# Tuning a nanobody against an Omegavirus minor tail protein

The starting design was a 120-residue nanobody that sat against helices and loops of the minor tail protein from Omegavirus, using its three complementarity-determining regions (CDRs) and part of its framework. All structures and outcomes described here were predicted by computation, not measured in an experiment.

Target sequence, possibly a single domain: MSELGQKLIPFKYIQDRIVELAKEQPWRKSIGAYFISGQPECIIGHVLADIGVGADGTRLVNKNGVPTSSVSHLADTFDWNEFGVQTPTRRQIGWVQVVQSRQDCGDAWGEAVKRAGRR

Starting design: QVQLVESGGALVQPGGSLRLSCAASGFTSSSGIMSWYRQAPGKEREWVAAIGLKRGFRSYEDSVKGRFTISRDDARNTVYLQMNSLKPEDTAVYYCARYLRESGTTYNYWGQGTQVTVSS

The two are predicted to dock like this:
Amino acid sequence: MSELGQKLIPFKYIQDRIVELAKEQPWRKSIGAYFISGQPECIIGHVLADIGVGADGTRLVNKNGVPTSSVSHLADTFDWNEFGVQTPTRRQIGWVQVVQSRQDCGDAWGEAVKRAGRR
Amino acid sequence: QVQLVESGGALVQPGGSLRLSCAASGFTSSSGIMSWYRQAPGKEREWVAAIGLKRGFRSYEDSVKGRFTISRDDARNTVYLQMNSLKPEDTAVYYCARYLRESGTTYNYWGQGTQVTVSS
């Protein structure tokens, strides 16, 4: 198991991408959807598209193959290993969940990441 | 047949520069993540940098950020690692790796590695 985890890229990649998107478009606001019309919409949707998740991810699945519709739980339930990314720690999950929650409450991307605090 | 081939490793003085190449062949997909890893003598293999093949996003391990740059040339199906301001602690065998998902299966491919030695 530890050897397998060493071959996957760190979850840092995901967090770095979120921060980059928020720096590039700090004013941007998103509705609570990962994809609209096959295009990534929210900040998490853009990260999912970057690592190869399908454009119509209206039926995202967790590690057990069960569809998940909960945006606030995606970081915990998504099968990151299937896309070459190490399983996140509880702290990393919490950080992503704050970003997602603030975005869904109407914060612009820059503010959402700022409120999530240190990674 | 799927293959990753690293090249460009050499002996270089501290402060010098090198560019590593990872040529990919046999892949039918242009998606996934390509990464560089390194393994120094007596140490565990560690991640260095990654680039997303669809949108080109780049991420780096903290100790190399600002000194190393990962990039790609889609026409040549090649990923590069430009290494500047090299230090003796950068001495390692450097490996490229590709992660991709096809038909519900995740594939993990590795190259054979290229030796980088930074020494006076």

Residues are numbered sequentially along each chain, not by an antibody scheme. CDR2 lay against the target helix bearing Y13, D16, R17 and E20. Framework residues met the target's K7, L8, P10 and K12, CDR1 touched its I9 and I51, and CDR3 reached its E82, F83 and G84. Each mutation was made in the nanobody, on the best design so far, called the incumbent.

## CDR2 and its neighbours

The first design carried F57D. The nanobody's F57 had rested against target Y13, D16, R17 and E20, with a backbone hydrogen bond to Y13. Predicted binding was far weaker, and the complex could not be modelled reliably. The mutation probably removed a broad packing surface while bringing negative charge near the target's acidic D16 and E20.

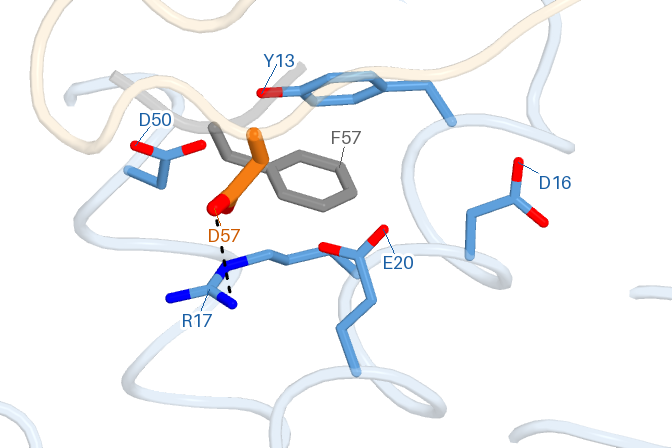
F57D, with the old side chain gray, the new one orange, and target Y13, D16, R17 and E20 blue. The close-ups each come from a single predicted structure, whose polar contacts are dashed; only those that persist from model to model count as bonds in the text.

F57V replaced the same helix-facing ring with valine. This design scored below the incumbent, with no dependable placement. Valine is hydrophobic, but was probably too short to cover the same surface.

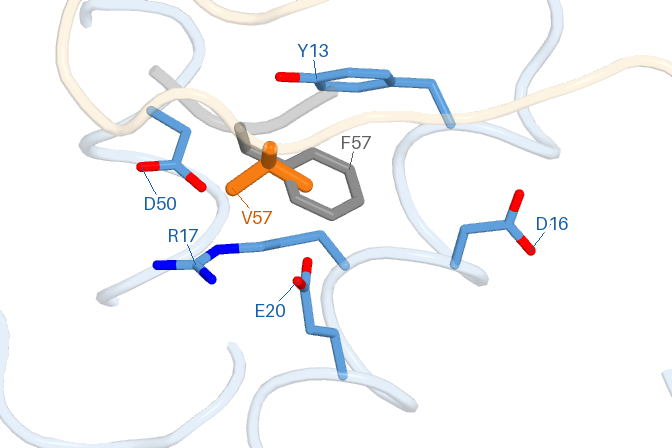
F57V beside target Y13, D16, R17 and E20.

In CDR1, S35W enlarged a serine that only grazed target I9. The mutation was expected to hurt. The binding geometry became uncertain, perhaps because there was no room for an indole ring.

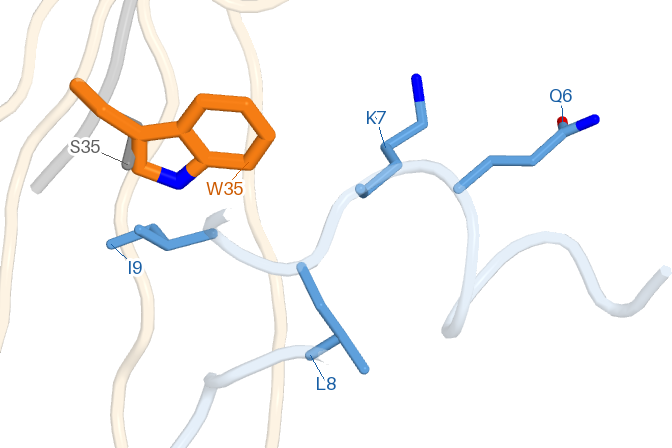
S35W beside target Q6, K7, L8 and I9.

R55W replaced a CDR2 arginine that lay against target D50 and formed a salt bridge with it. Predicted binding was essentially unchanged, and the incumbent stayed. Tryptophan still touched D50, and nanobody Y99 gained contact with target I9, so the salt bridge seemed either dispensable or offset by packing.

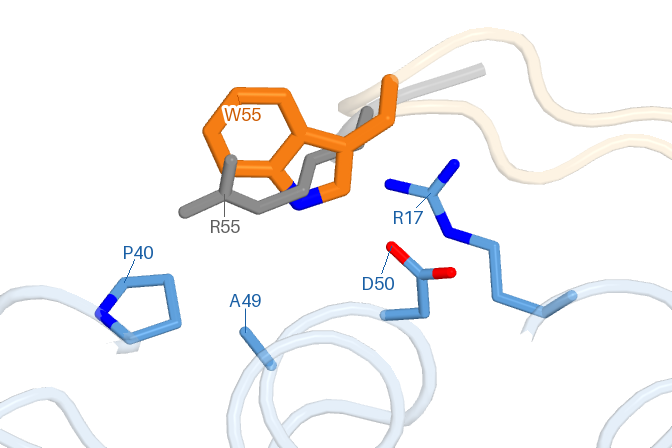
R55W beside target R17, P40, A49 and D50.

A50W put tryptophan in place of an alanine nestled against target Y13. Predicted binding was reduced, and no clear docking emerged. The larger side chain probably took space that the tyrosine needed.

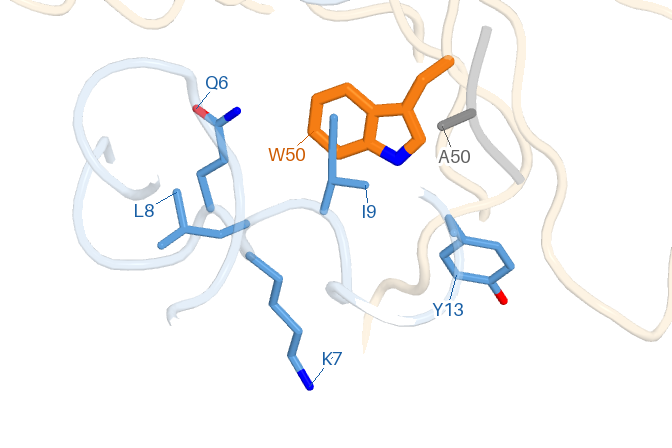
A50W beside target L8, I9 and Y13.

S59R changed a serine that touched target Y13 and hydrogen-bonded to target D16. It was predicted to destabilize the complex, whose arrangement became uncertain. Arginine can pair with aspartate, but may have been too long for this close contact.

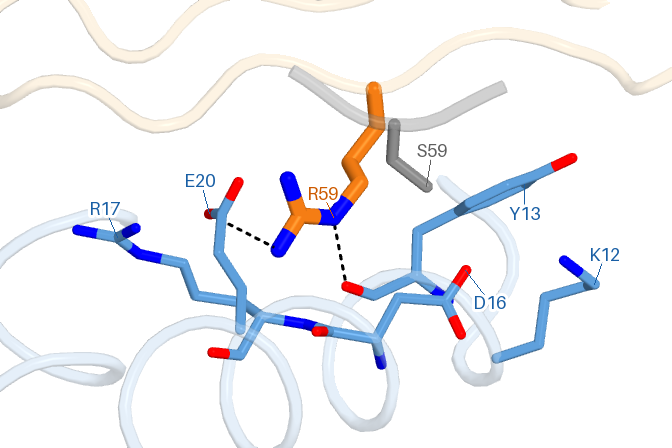
S59R beside target K12, Y13, D16, R17 and E20.

The next design carried I51F, at a nanobody isoleucine that scarcely reached target Y13. It scored below the incumbent and could not be placed with confidence. The contacts did not explain this, though this position usually faces the nanobody's core, where a ring might distort CDR2.

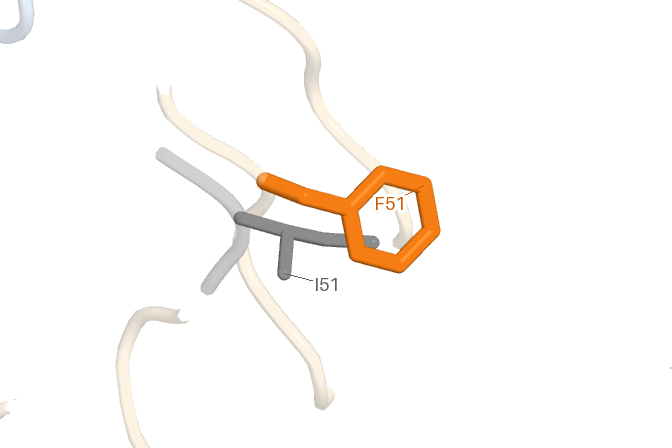
I51F, with no target residue near enough to draw.

S59T added a methyl group to the serine that met target Y13 and D16. Predicted binding was weaker, with no reliable structure to inspect. Because threonine retains a hydroxyl, the result suggested a tight limit on size or branching.

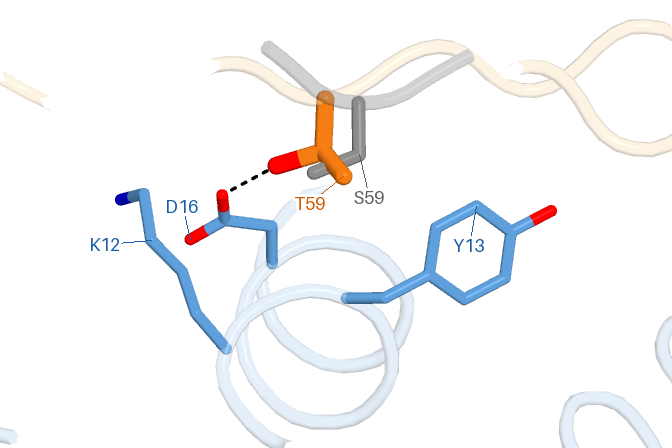
S59T beside target K12, Y13 and D16.

F57E exchanged the ring spanning target Y13, D16, R17 and E20 for glutamate. The mutation was expected to hurt, and it left the docking unresolved. Lost packing and repulsion from the helix's acidic residues were plausible causes.

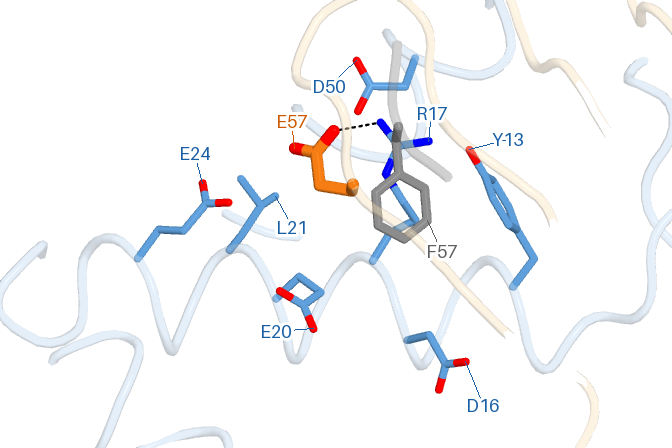
F57E beside target Y13, D16, R17, E20 and E24.

F57Q replaced that same ring with glutamine, a neutral counterpart of glutamate. Predicted binding was again reduced, without a trustworthy placement. Charge alone therefore seemed unable to explain the losses here, which pointed to the missing ring.

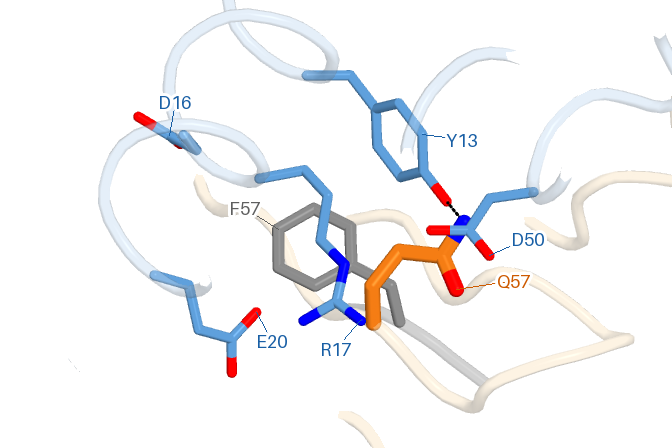
F57Q beside target Y13, D16, R17 and E20.

## Around target Y13

G52N gave a side chain to a nanobody glycine whose backbone hydrogen-bonded to target Y13. Predicted binding was far stronger, and this design became the incumbent. N52 hydrogen-bonded to Y13, while nanobody Y99 gained contact with target I9 and nanobody I33 lost contact with target I51. The small amide may have suited the tyrosine's polar tip, and replacing a flexible glycine may also have steadied CDR2.

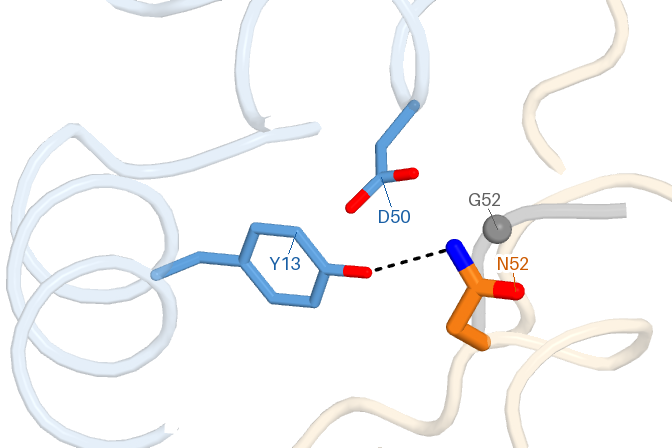
G52N beside target Y13 and D50.

With G52N carried forward, F57N replaced the ring that still covered target Y13, D16, R17 and E20. The design scored below the incumbent. N57 hydrogen-bonded to Y13 and touched R17, but no longer reached D16 or E20. A polar contact apparently could not replace broad aromatic packing.

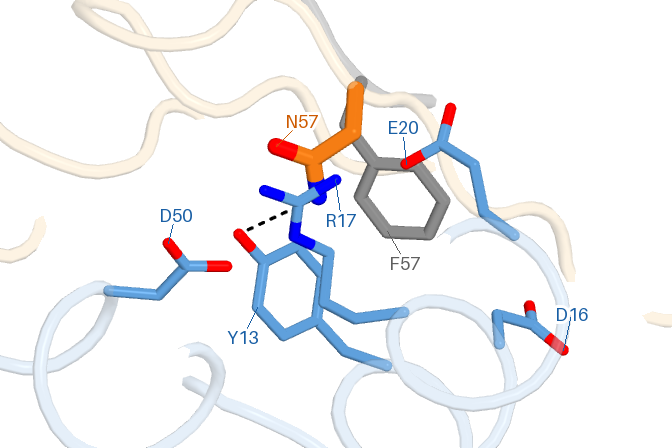
F57N beside target Y13, D16, R17 and E20.

S59R was then made in this background, where the serine touched target Y13 and D16 and hydrogen-bonded to the latter. Predicted binding was sharply reduced, and no credible arrangement was found. As before, the site probably needed a very small hydrogen-bonding side chain.

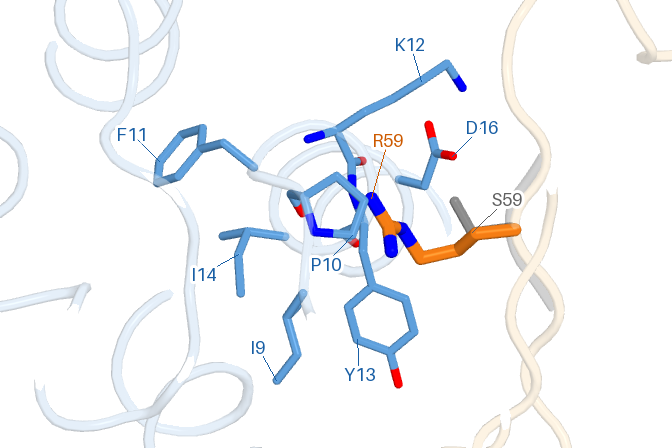
S59R laid onto the earlier design's pose, beside target K12, Y13 and D16.

## CDR3 and the target's E82 to G84 segment

T106I replaced a CDR3 threonine that hydrogen-bonded to the backbone of target E82. The mutation was predicted to stabilize the complex, and it joined G52N in the incumbent. I106 settled against target F83. Nanobody R101 gave up its salt bridge and hydrogen bond to E82 and its contact with F83, touching target V53 instead, while nanobody W47 gained contact with target K12. Hydrophobic packing on F83, together with these shifts, probably outweighed the lost polar interactions.

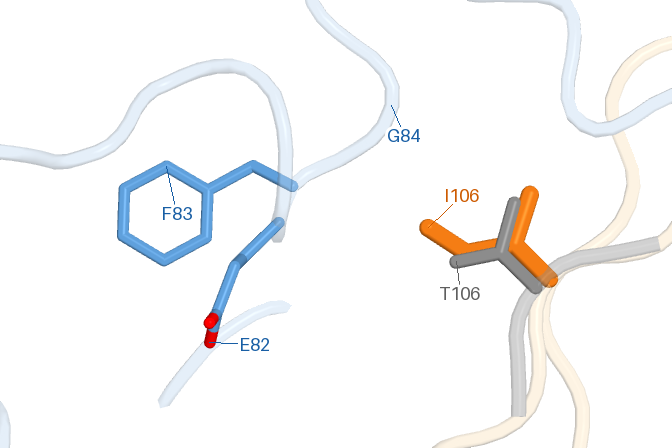
T106I beside target E82, F83 and G84.

## The CDR1 and CDR2 surface

I33F changed a CDR1 isoleucine that now sat among target I9, Y13 and I51. This design scored far below the incumbent. F33 kept I9 and reached target G84, but lost Y13 and I51. Nanobody Y99 gained contacts along target E82 to G84, whereas the framework lost the packing of Y37 on target L8, its hydrogen bond to target Q86, and the contact of W47 with target K12. The ring probably fitted poorly and shifted the wider interface.

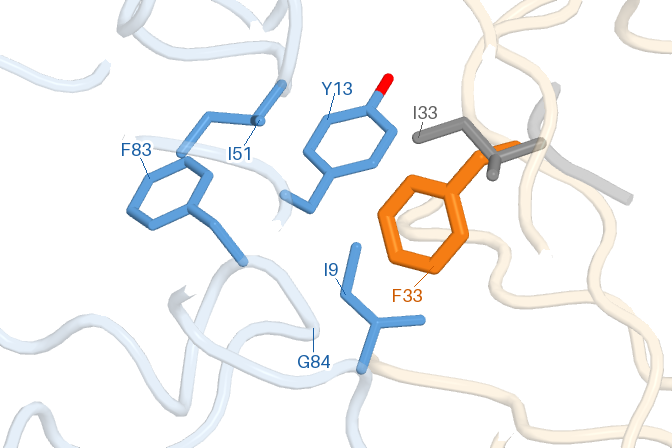
I33F beside target I9, Y13, I51, F83 and G84.

S30R altered a CDR1 serine with no persistent target contact. Predicted binding was about the same, and the mutation was not kept. Arginine found no lasting partner either, presumably because the position lay outside the interface.

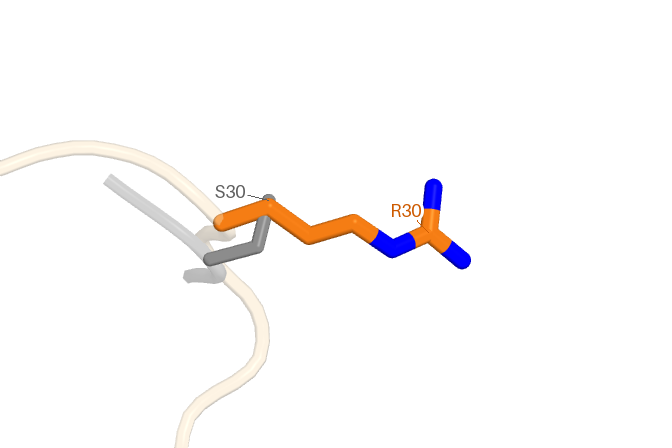
S30R, with no target residue near enough to draw.

A50F placed phenylalanine where the nanobody's alanine touched target Y13. Predicted binding was far weaker, and the nanobody's position became uncertain. As with tryptophan, a large ring probably crowded the tyrosine.

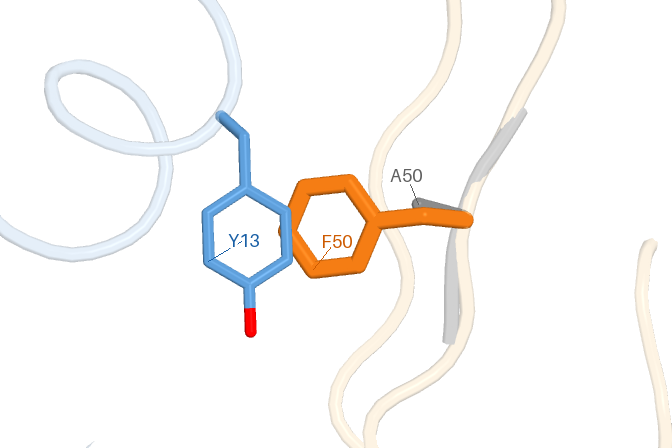
A50F laid onto the earlier design's pose, beside target Y13.

## The whole interface

The best design carried G52N and T106I. Its predicted binding was far stronger than that of the starting design, and its interface was modelled with confidence.

Final design: QVQLVESGGALVQPGGSLRLSCAASGFTSSSGIMSWYRQAPGKEREWVAAINLKRGFRSYEDSVKGRFTISRDDARNTVYLQMNSLKPEDTAVYYCARYLRESGTIYNYWGQGTQVTVSS

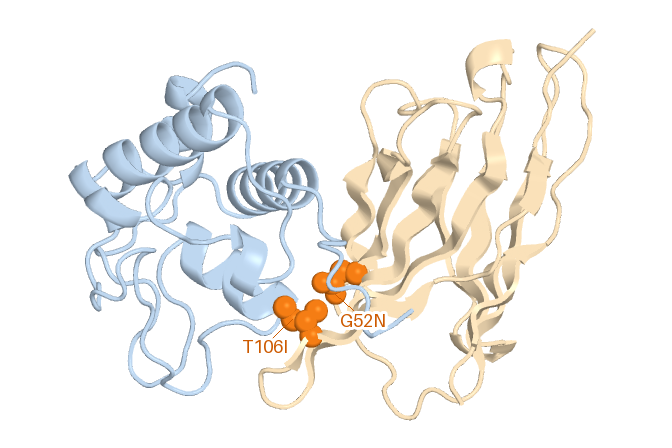
The final complex, with the target pale blue, the nanobody pale orange, and the side chains changed by G52N and T106I as orange spheres.

The predictions favored a close fit around target Y13 and its helix. On the nanobody, this meant a small alanine at 50, a broad aromatic ring at 57, and a serine at 59 to hydrogen-bond with target D16. It also meant asparagine at 52, which in the final model hydrogen-bonded to both Y13 and the backbone of target D50.

Elsewhere they favored mostly hydrophobic packing, with isoleucine at 33 among target I9, Y13 and I51, and isoleucine at 106 against target F83. Nanobody Y37, Y99 and W110 gathered around target L8, while W47 and D62 met target K12, although no mutation tested these positions.

The changes to avoid, by these predictions, were aromatic bulk at nanobody positions 33, 35, 50 and 51, larger side chains at 59, and smaller or polar replacements for F57, especially aspartate. Positions 30 and 55 each tolerated the one substitution tried, with no predicted gain.